User: How can a nanobody grip a surface that mixes exposed strand backbone, aromatic rings and charges of both signs? The target is baculoviral IAP repeat-containing protein 5 isoform X1, from Orussus abietinus.

Target: MSDSEINAILNVFCSQIENTFWKGGRLETYDHWPFKSSTNGCNPELMASAGFVAIGGEEEPDLVECFICLKQLDGWEANDNPWFEHHKHMPTCPFIALNKQNELTWTIEDFLHLLRDYYANRLARDMNQMLQKVKEKTCSLSKEIPKLYKNLPVET

Starting nanobody: QVQLQESGGGLVQAGGSLRLSCAASGNTDGINWMGWYRQAPGKERELVASITSDGNAIYADSVKGRFTISRDNAKNTVYLQMNSLKPEDTAVYYCAANLAEDGTRLTRASDGLDYWGQGTQVTVSS

This is the structural model for those sequences.
């Protein structure tokens, strides 16, 4: 693969990154978060630093998802430490394994490893959703086939 | 079932050292996270240090530079080396472990520690 082809591929993937890939973008998702005091252990600044995106809105105000591993957590308490909870519940997360919450300290290699896992996990989720829809449609068709046999004329 | 057995607690003078051990036994397949919590009288339990099977360790700010967690995966044992002990380190220290989660949708942040030890007392005299 040539250098120009590599740069074209990287440009496409970098242009498709959601703002929540970055701490500042994740921080913007906390409008409905219940624990906004700066003295809370799970305040929005610390939640965003730990890799969490608030995804529940008004209906599920403490529901979050990691931007890399897609692990979802709720049931937060004011004194929880988000990095410790992330580490505890999803210790195999690549963001946890990197152990560099400050994105300004990432090397290019760190960024590319995280970017790979960002896309790989989203692709897997999307493909699993497509497979589930196909499975449901196939199951629905298999239930219809016996009904068709009941309506066919019998020759004998 | 997993059982966690702590050892190594005791009484020590300020500035001293202790080494805690926690051995996991039983059905230990899938334990990726092990850690130490402590609870002082009248206070809530707090995480002290934890370590993954890959050796990634994190520490509470109050113990950074003084405590070191390590793990022997072959023995399913974690160790907490506690140096430069202070009277405020006095607490019951609990070993805990958690199974790896498969990344399915939802877990409660405050729940989900699967296994706890009985605790070992550490007392630091001034």
């Amino acid at each position: 693969m040539s250098d120009s082809e590599i740069n074209a591929i990287l440009n496409v993937f970098c242009s498709q990154i959601e703002n929540t890939f970055w701490k500042g973008g994740r921080l913007e998702t906390y409008d409905h978060w219940p624990f906004k005091s700066s003295t809370n252990g799970c305040n929005p600044e610390l939640m965003a630093s730990a890799g969490f995106v608030a995804i529940g809105g008004e209906e599920e105000p403490d529901l979050v998802e990691c931007f890399i591993c897609l692990k979802q957590l709720d049931g937060w308490e004011a004194n929880d430490n988000p990095w410790f909870e992330h580490h505890k519940h999803m210790p195999t997360c690549p963001f946890i394994a990197l152990n560099k919450q400050n994105e300004l300290t990432w090397t290019i290699e760190d960024f590319l490893h995280l970017l790979r896992d960002y896309y790989a996990n989203r692709l897997a989720r999307d493909m699993n959703q497509m497979l589930q829809k196909v499975k449901e449609k196939t199951c629905s068709l298999s239930k219809e086939i016996p009904k068709l046999y009941k309506n066919l004329p019998v020759e004998t | 079932q997993v059982q966690l057995q702590e050892s190594g607690g005791g009484l020590v003078q300020a500035g001293g050292s202790l080494r805690l051990s926690c051995a996991a036994s039983g059905n230990t397949d899938g334990i990726n996270w092990m850690g130490w919590y402590r609870q002082a009288p009248g206070k809530e339990r707090e995480l002290v240090a934890s370590i993954t099977s890959d050796g990634n360790a994190i520490y509470a700010d109050s113990v950074k530079g003084r405590f070191t967690i390590s793990r022997d995966n072959a023995k399913n044992t974690v160790y907490l080396q506690m140096n430069s002990l202070k009277p405020e380190d006095t607490a019951v220290y609990y070993c805990a472990a958690n199974l790896a989660e498969d990344g399915t949708r939802l877990t409660r942040a405050s729940d989900g520690l699967d296994y706890w030890g009985q605790g070992t007392q550490v007392t630091v005299s001034s």

Reply: It has to replace the water around polar groups with suitable partners while covering nonpolar surface. The target presents a strand from Leu70 to Asp74, an acidic loop with Glu77 and Asp80, and a helix bearing His87, Lys88 and His89. Numbering is sequential along each chain, with no antibody scheme. All structures and binding effects here are inferred by computation, not observed.

User: With the starting design as the reference, what do W33Y, E101D and R108D do?

Reply: They bring a large predicted loss. In the reference, CDR1 Trp33 rests against the target's His87, Lys88 and Pro91, while CDR3 Glu101 pairs with target Lys71 and the Arg108 backbone bonds to target His89. A smaller ring, a shorter acid or the charge reversal could each hurt, but the mutant cannot be placed reliably.

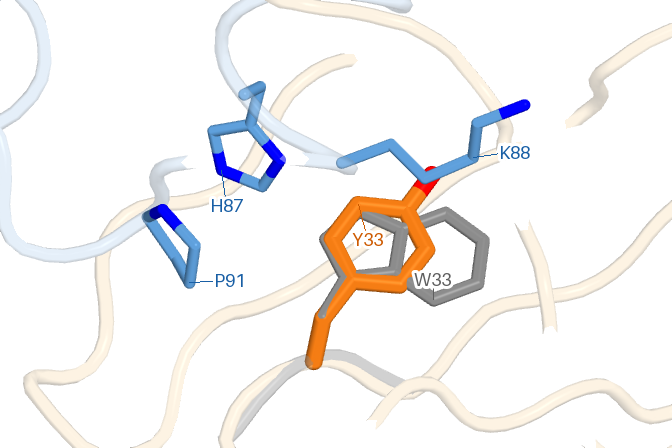
W33Y is laid onto the earlier pose, with the old side chain gray, the new one orange, and target His87, Lys88 and Pro91 blue. In every panel, a dashed line is a polar contact in that particular model; the text counts only contacts that most of the models share.

User: What about N98L, L106G and R108Y in CDR3?

Reply: Predicted affinity decreases sharply, and no dependable pose emerges. Leucine cannot reproduce the side-chain hydrogen bond from Asn98 to the target's Lys88 backbone, and glycine removes the side chain that Leu106 lays along target Gln72, Leu73 and Asp74. Either might matter, as might the new tyrosine.

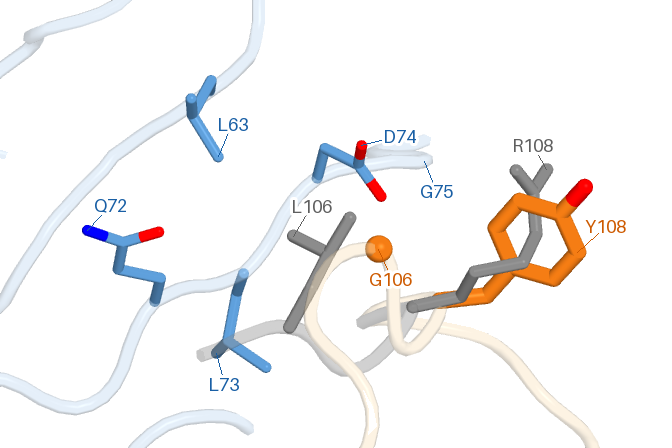
R108Y and L106G appear with target Leu63, Gln72, Leu73, Asp74 and Gly75.

User: And S50H, N98H and S110Y?

Reply: These are predicted to destabilize the complex severely. CDR2 Ser50 normally hydrogen-bonds to target His87, while Asn98 and Ser110 bond to the target backbone at Lys88 and Gly75. Rings may crowd these small polar sites, though the model is too uncertain to show it.

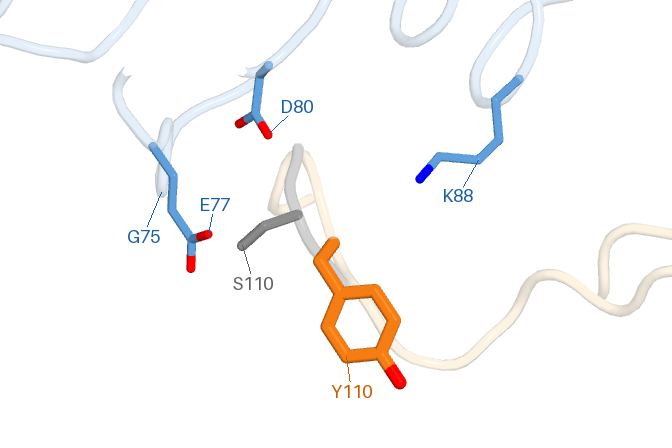
S110Y is shown beside target Gly75, Glu77, Asp80 and Lys88.

User: How do N98R, T104Y and S110R fare?

Reply: They give a predicted gain. Arg110 trades serine's bond to target Gly75 for salt bridges with Glu77 and Asp80, a natural match for that acidic loop. Arg98 lies against target Lys88 and His89, bonding to the latter. Tyr104 reaches target Arg125 and Asn128, where threonine offered a backbone bond to Lys71. The credit cannot be divided, and all three enter the new reference.

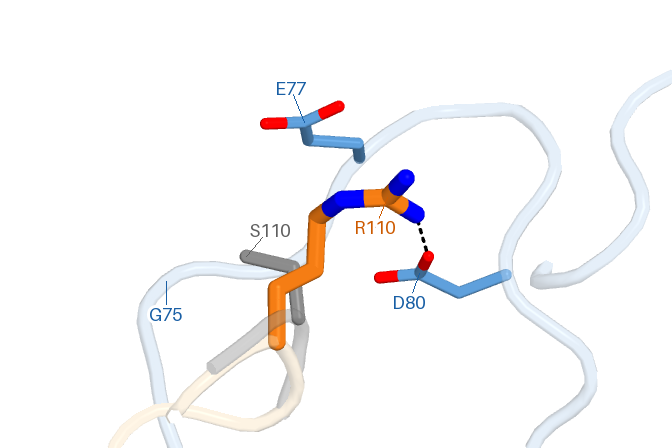
S110R is drawn with target Gly75, Glu77 and Asp80.

User: What happens with T52S and I58L in CDR2?

Reply: The modelled interface improves. Ser52 keeps threonine's contact with target Pro91 but leaves His87. Leu58 retains the target's Phe84 and His87 and adds Trp83, so its different branching may suit this aromatic patch. Both mutations are carried forward.

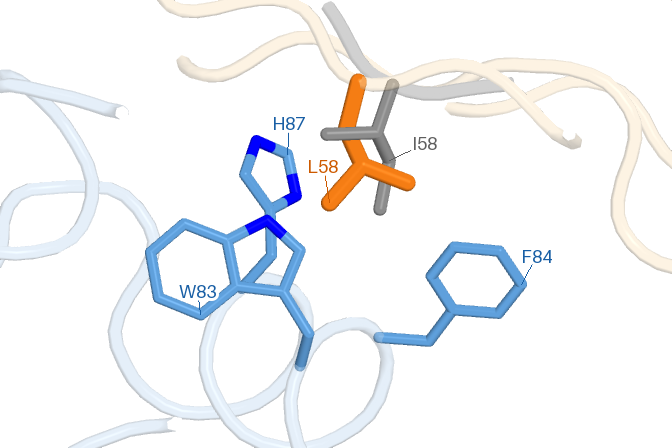
I58L appears beside target Trp83, Phe84 and His87.

User: What follows from E101D and R108T?

Reply: Predicted affinity decreases. Asp101 keeps the salt bridge to target Lys71 but loses glutamate's hydrogen bond and packing with His89, perhaps for lack of reach. Thr108 preserves the backbone bond to target His89 and touches Gly75, while binder Tyr104 leaves target Leu70. Neither mutation is kept.

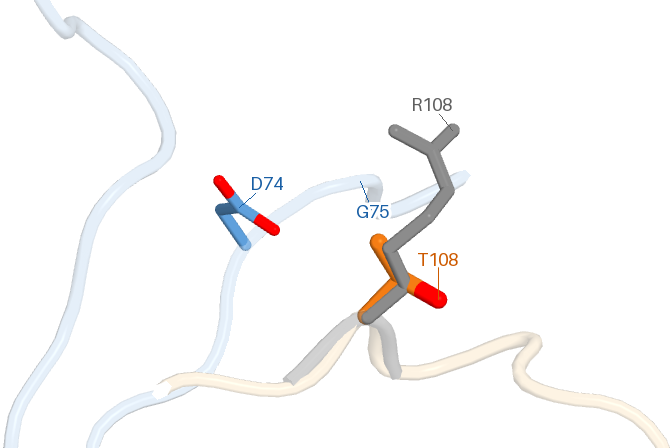
R108T is shown with target Asp74 and Gly75.

User: And D111Y alone?

Reply: The result is a predicted loss. This CDR3 aspartate bonds through its backbone to target Lys88, whereas tyrosine finds no lasting partner. Binder Glu101 also loses its packing against target His89, suggesting that the loop shifts.

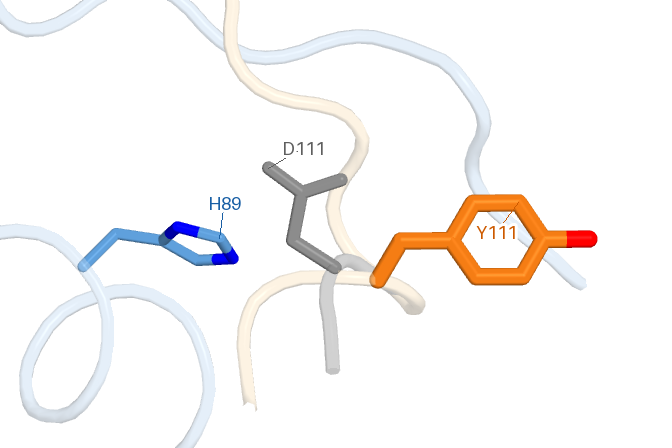
D111Y is drawn with target His89.

User: What does A109L do?

Reply: Predicted affinity increases greatly. Alanine's packing in CDR3 is limited to target Trp76, but leucine also meets Leu73, Gly75, Glu85 and His89, preserving the backbone bond to Asp74. It probably fills space that a methyl group leaves empty. Some backbone bonds to target Lys88 and His89 disappear, while framework Tyr37 gains a bond to Lys88. This design becomes the reference.

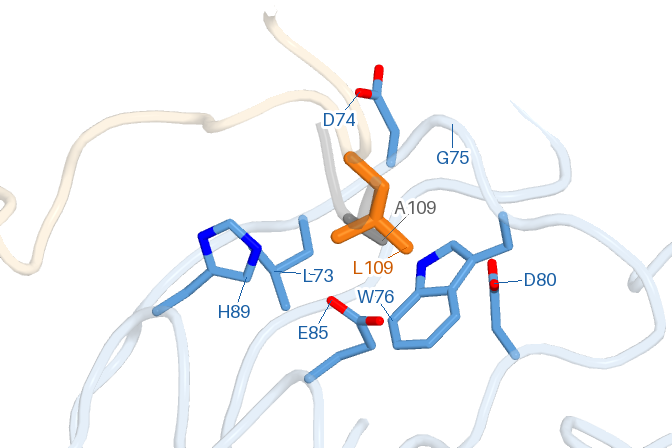
A109L appears among target Leu73, Asp74, Gly75, Trp76, Asp80, Glu85 and His89.

User: How about S50K, I51L and Y104H?

Reply: A large predicted loss follows, with no trustworthy placement. In the reference, Ser50 bonds to target His87, Ile51 only grazes it, and Tyr104 lies against target Leu70 and Arg125. A long, charged lysine may fit poorly in serine's place, but its effect is not isolated.

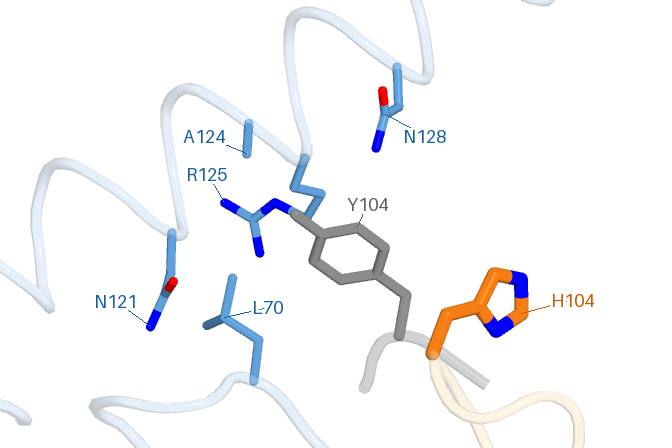
Y104H is shown with target Leu70, Asn121, Ala124, Arg125 and Asn128.

User: What is the effect of L58N?

Reply: Predicted affinity is about unchanged. Asparagine still lies against target Phe84 and His87, gives up packing on Trp83, and hydrogen-bonds to Trp83 and His87. Polar bonding may offset the lost nonpolar contact. The reference keeps leucine.

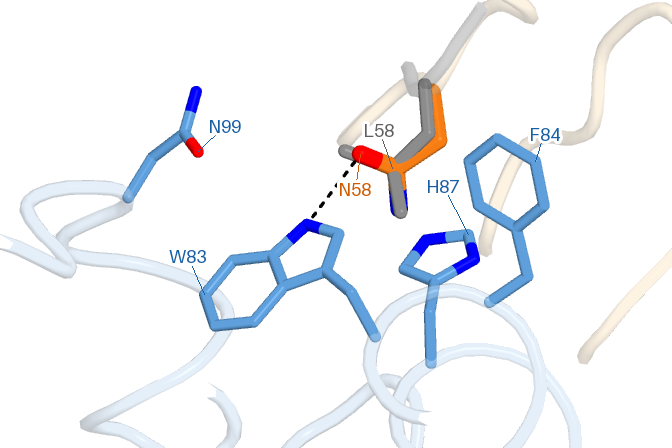
L58N is drawn beside target Trp83, Phe84, His87 and Asn99.

User: And L58Q with Y104T?

Reply: There is no clear predicted gain or loss. Gln58 covers the same target rings as leucine and bonds to Trp83. Thr104 exchanges tyrosine's packing on target Leu70 and Arg125 for a backbone bond to Lys71, and neighbouring CDR3 contacts rearrange. Both positions seem tolerant, although opposing effects could cancel. The reference stands.

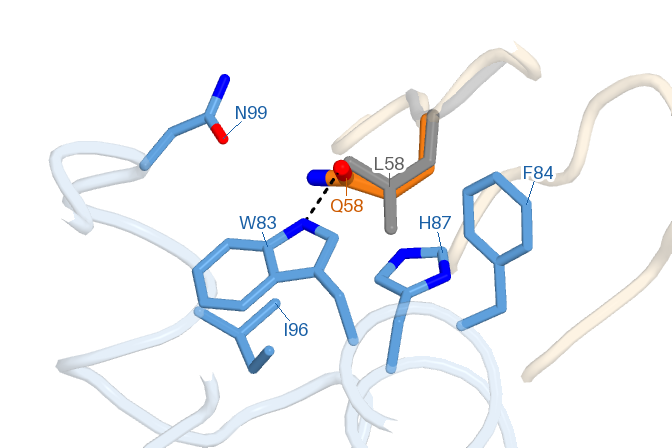
L58Q appears with target Trp83, Phe84, His87, Ile96 and Asn99.

User: What do S50G, I51V and L109S change?

Reply: The modelled interface deteriorates greatly. Gly50 loses the bond to target His87, and position 51 remains marginal. Ser109 adds hydrogen bonds, including to target Gly75 and Asp80, but surrenders leucine's packing on Leu73 and His89. New polar bonds may not repay lost burial, though the CDR2 mutations could share the blame.

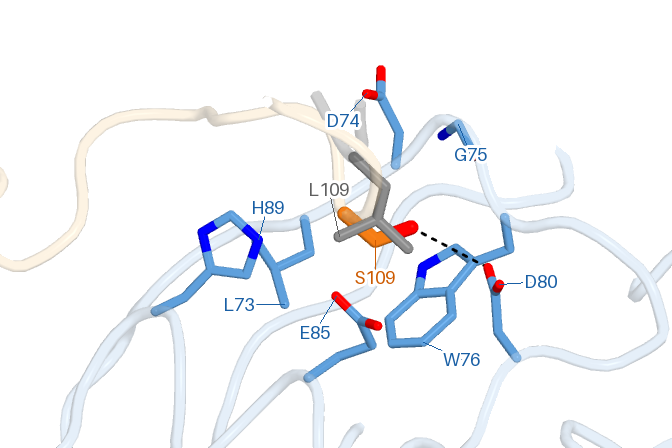
L109S is shown among target Leu73, Asp74, Gly75, Trp76, Asp80, Glu85 and His89.

User: How do R98N and G103S compare with the reference?

Reply: They are predicted to destabilize the complex strongly, leaving its geometry unresolved. Arg98 ordinarily rests on target Lys88 and His89, and Gly103 pairs backbone to backbone with target Lys71. Since Asn98 supports a pose in the starting design, losing glycine's conformational freedom is a plausible but unproven contributor.

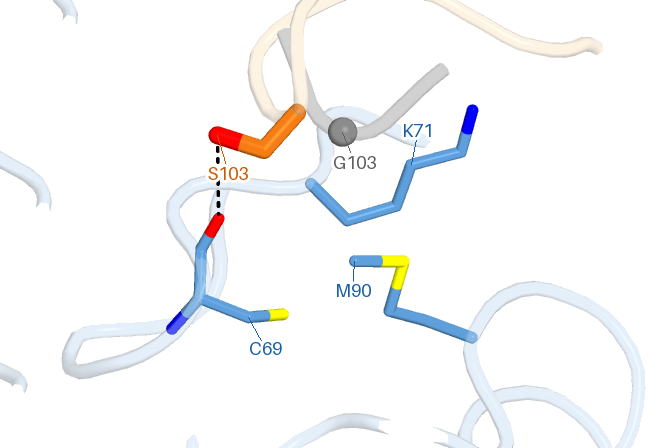
G103S is drawn with target Cys69, Lys71 and Met90.

User: What about S50N, L106S and R108I?

Reply: Predicted affinity decreases steeply. Asn50 scarcely reaches serine's partner, target His87. Ser106 replaces leucine's packing along the target strand with hydrogen bonds to Lys71, Gln72 and Asp74. Ile108 loses arginine's salt bridge to target Asp74, bonding to its backbone and touching Gly75, Trp76 and Glu85. These resemble the former roles of binder Thr107 and Leu109, suggesting that CDR3 slips by a residue.

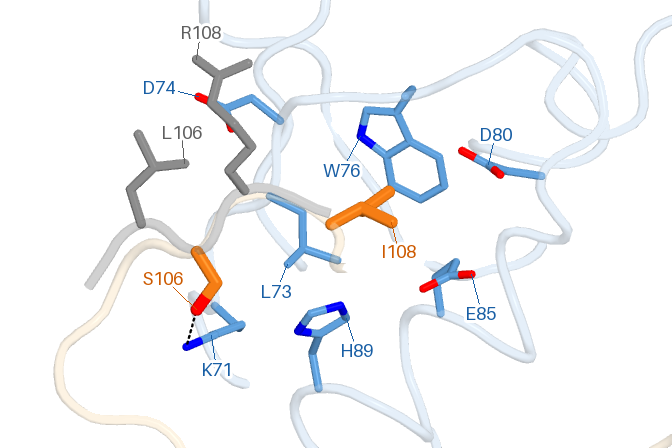
L106S and R108I appear with target Lys71, Leu73, Asp74, Trp76, Asp80, Glu85 and His89.

User: And R108W alone?

Reply: Predicted affinity stays roughly level. Tryptophan gives up the salt bridge to target Asp74 and merely brushes Asp74 and Gly75. That bridge apparently contributes little, perhaps because water competes for it. Arginine stays.

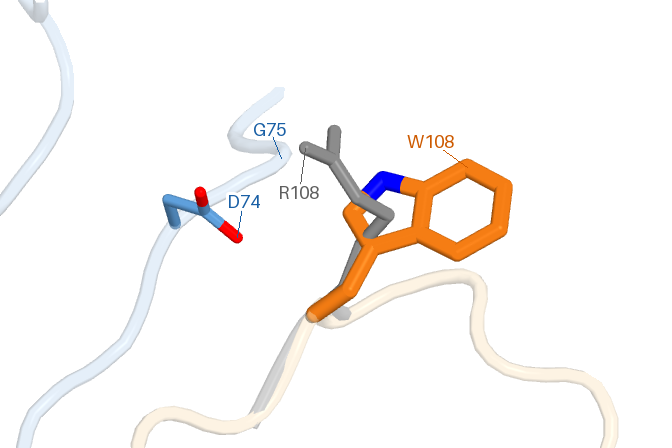
R108W is shown beside target Asp74 and Gly75.

User: Which design is best overall?

Reply: The one carrying T52S, I58L, N98R, T104Y, A109L and S110R, which shows a large predicted gain over the start and a confidently modelled interface.

Final nanobody: QVQLQESGGGLVQAGGSLRLSCAASGNTDGINWMGWYRQAPGKERELVASISSDGNALYADSVKGRFTISRDNAKNTVYLQMNSLKPEDTAVYYCAARLAEDGYRLTRLRDGLDYWGQGTQVTVSS

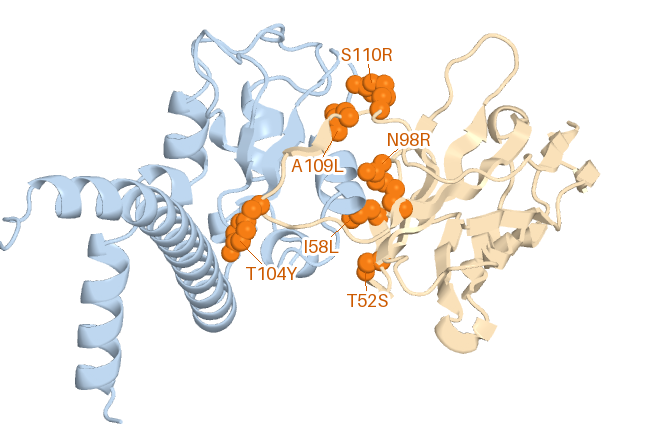
The whole final complex has the target pale blue, the binder pale orange, and side chains differing from the start as orange spheres.

User: What does this target want from a binder?

Reply: The predictions favor a CDR3 whose backbone, at Gly103, Thr107 and Leu109, pairs with the target strand. The clearest side-chain preference is leucine over alanine at 109, packed among target Leu73, Trp76 and His89. Combined mutations also support Arg110 facing the acidic loop, Arg98 against the helix, nonpolar Leu106 along the strand, and Glu101 reaching both target Lys71 and His89.

Around target His87, the favored designs keep aromatic Trp33 and small, polar Ser50. Binder position 58 accepts leucine or an amide, and 108 accepts arginine or tryptophan. The predictions argue against tyrosine at 111 and, less directly because other mutations accompany them, against replacing Ser50 or Gly103 or shrinking Leu106 or Leu109, even when extra hydrogen bonds appear.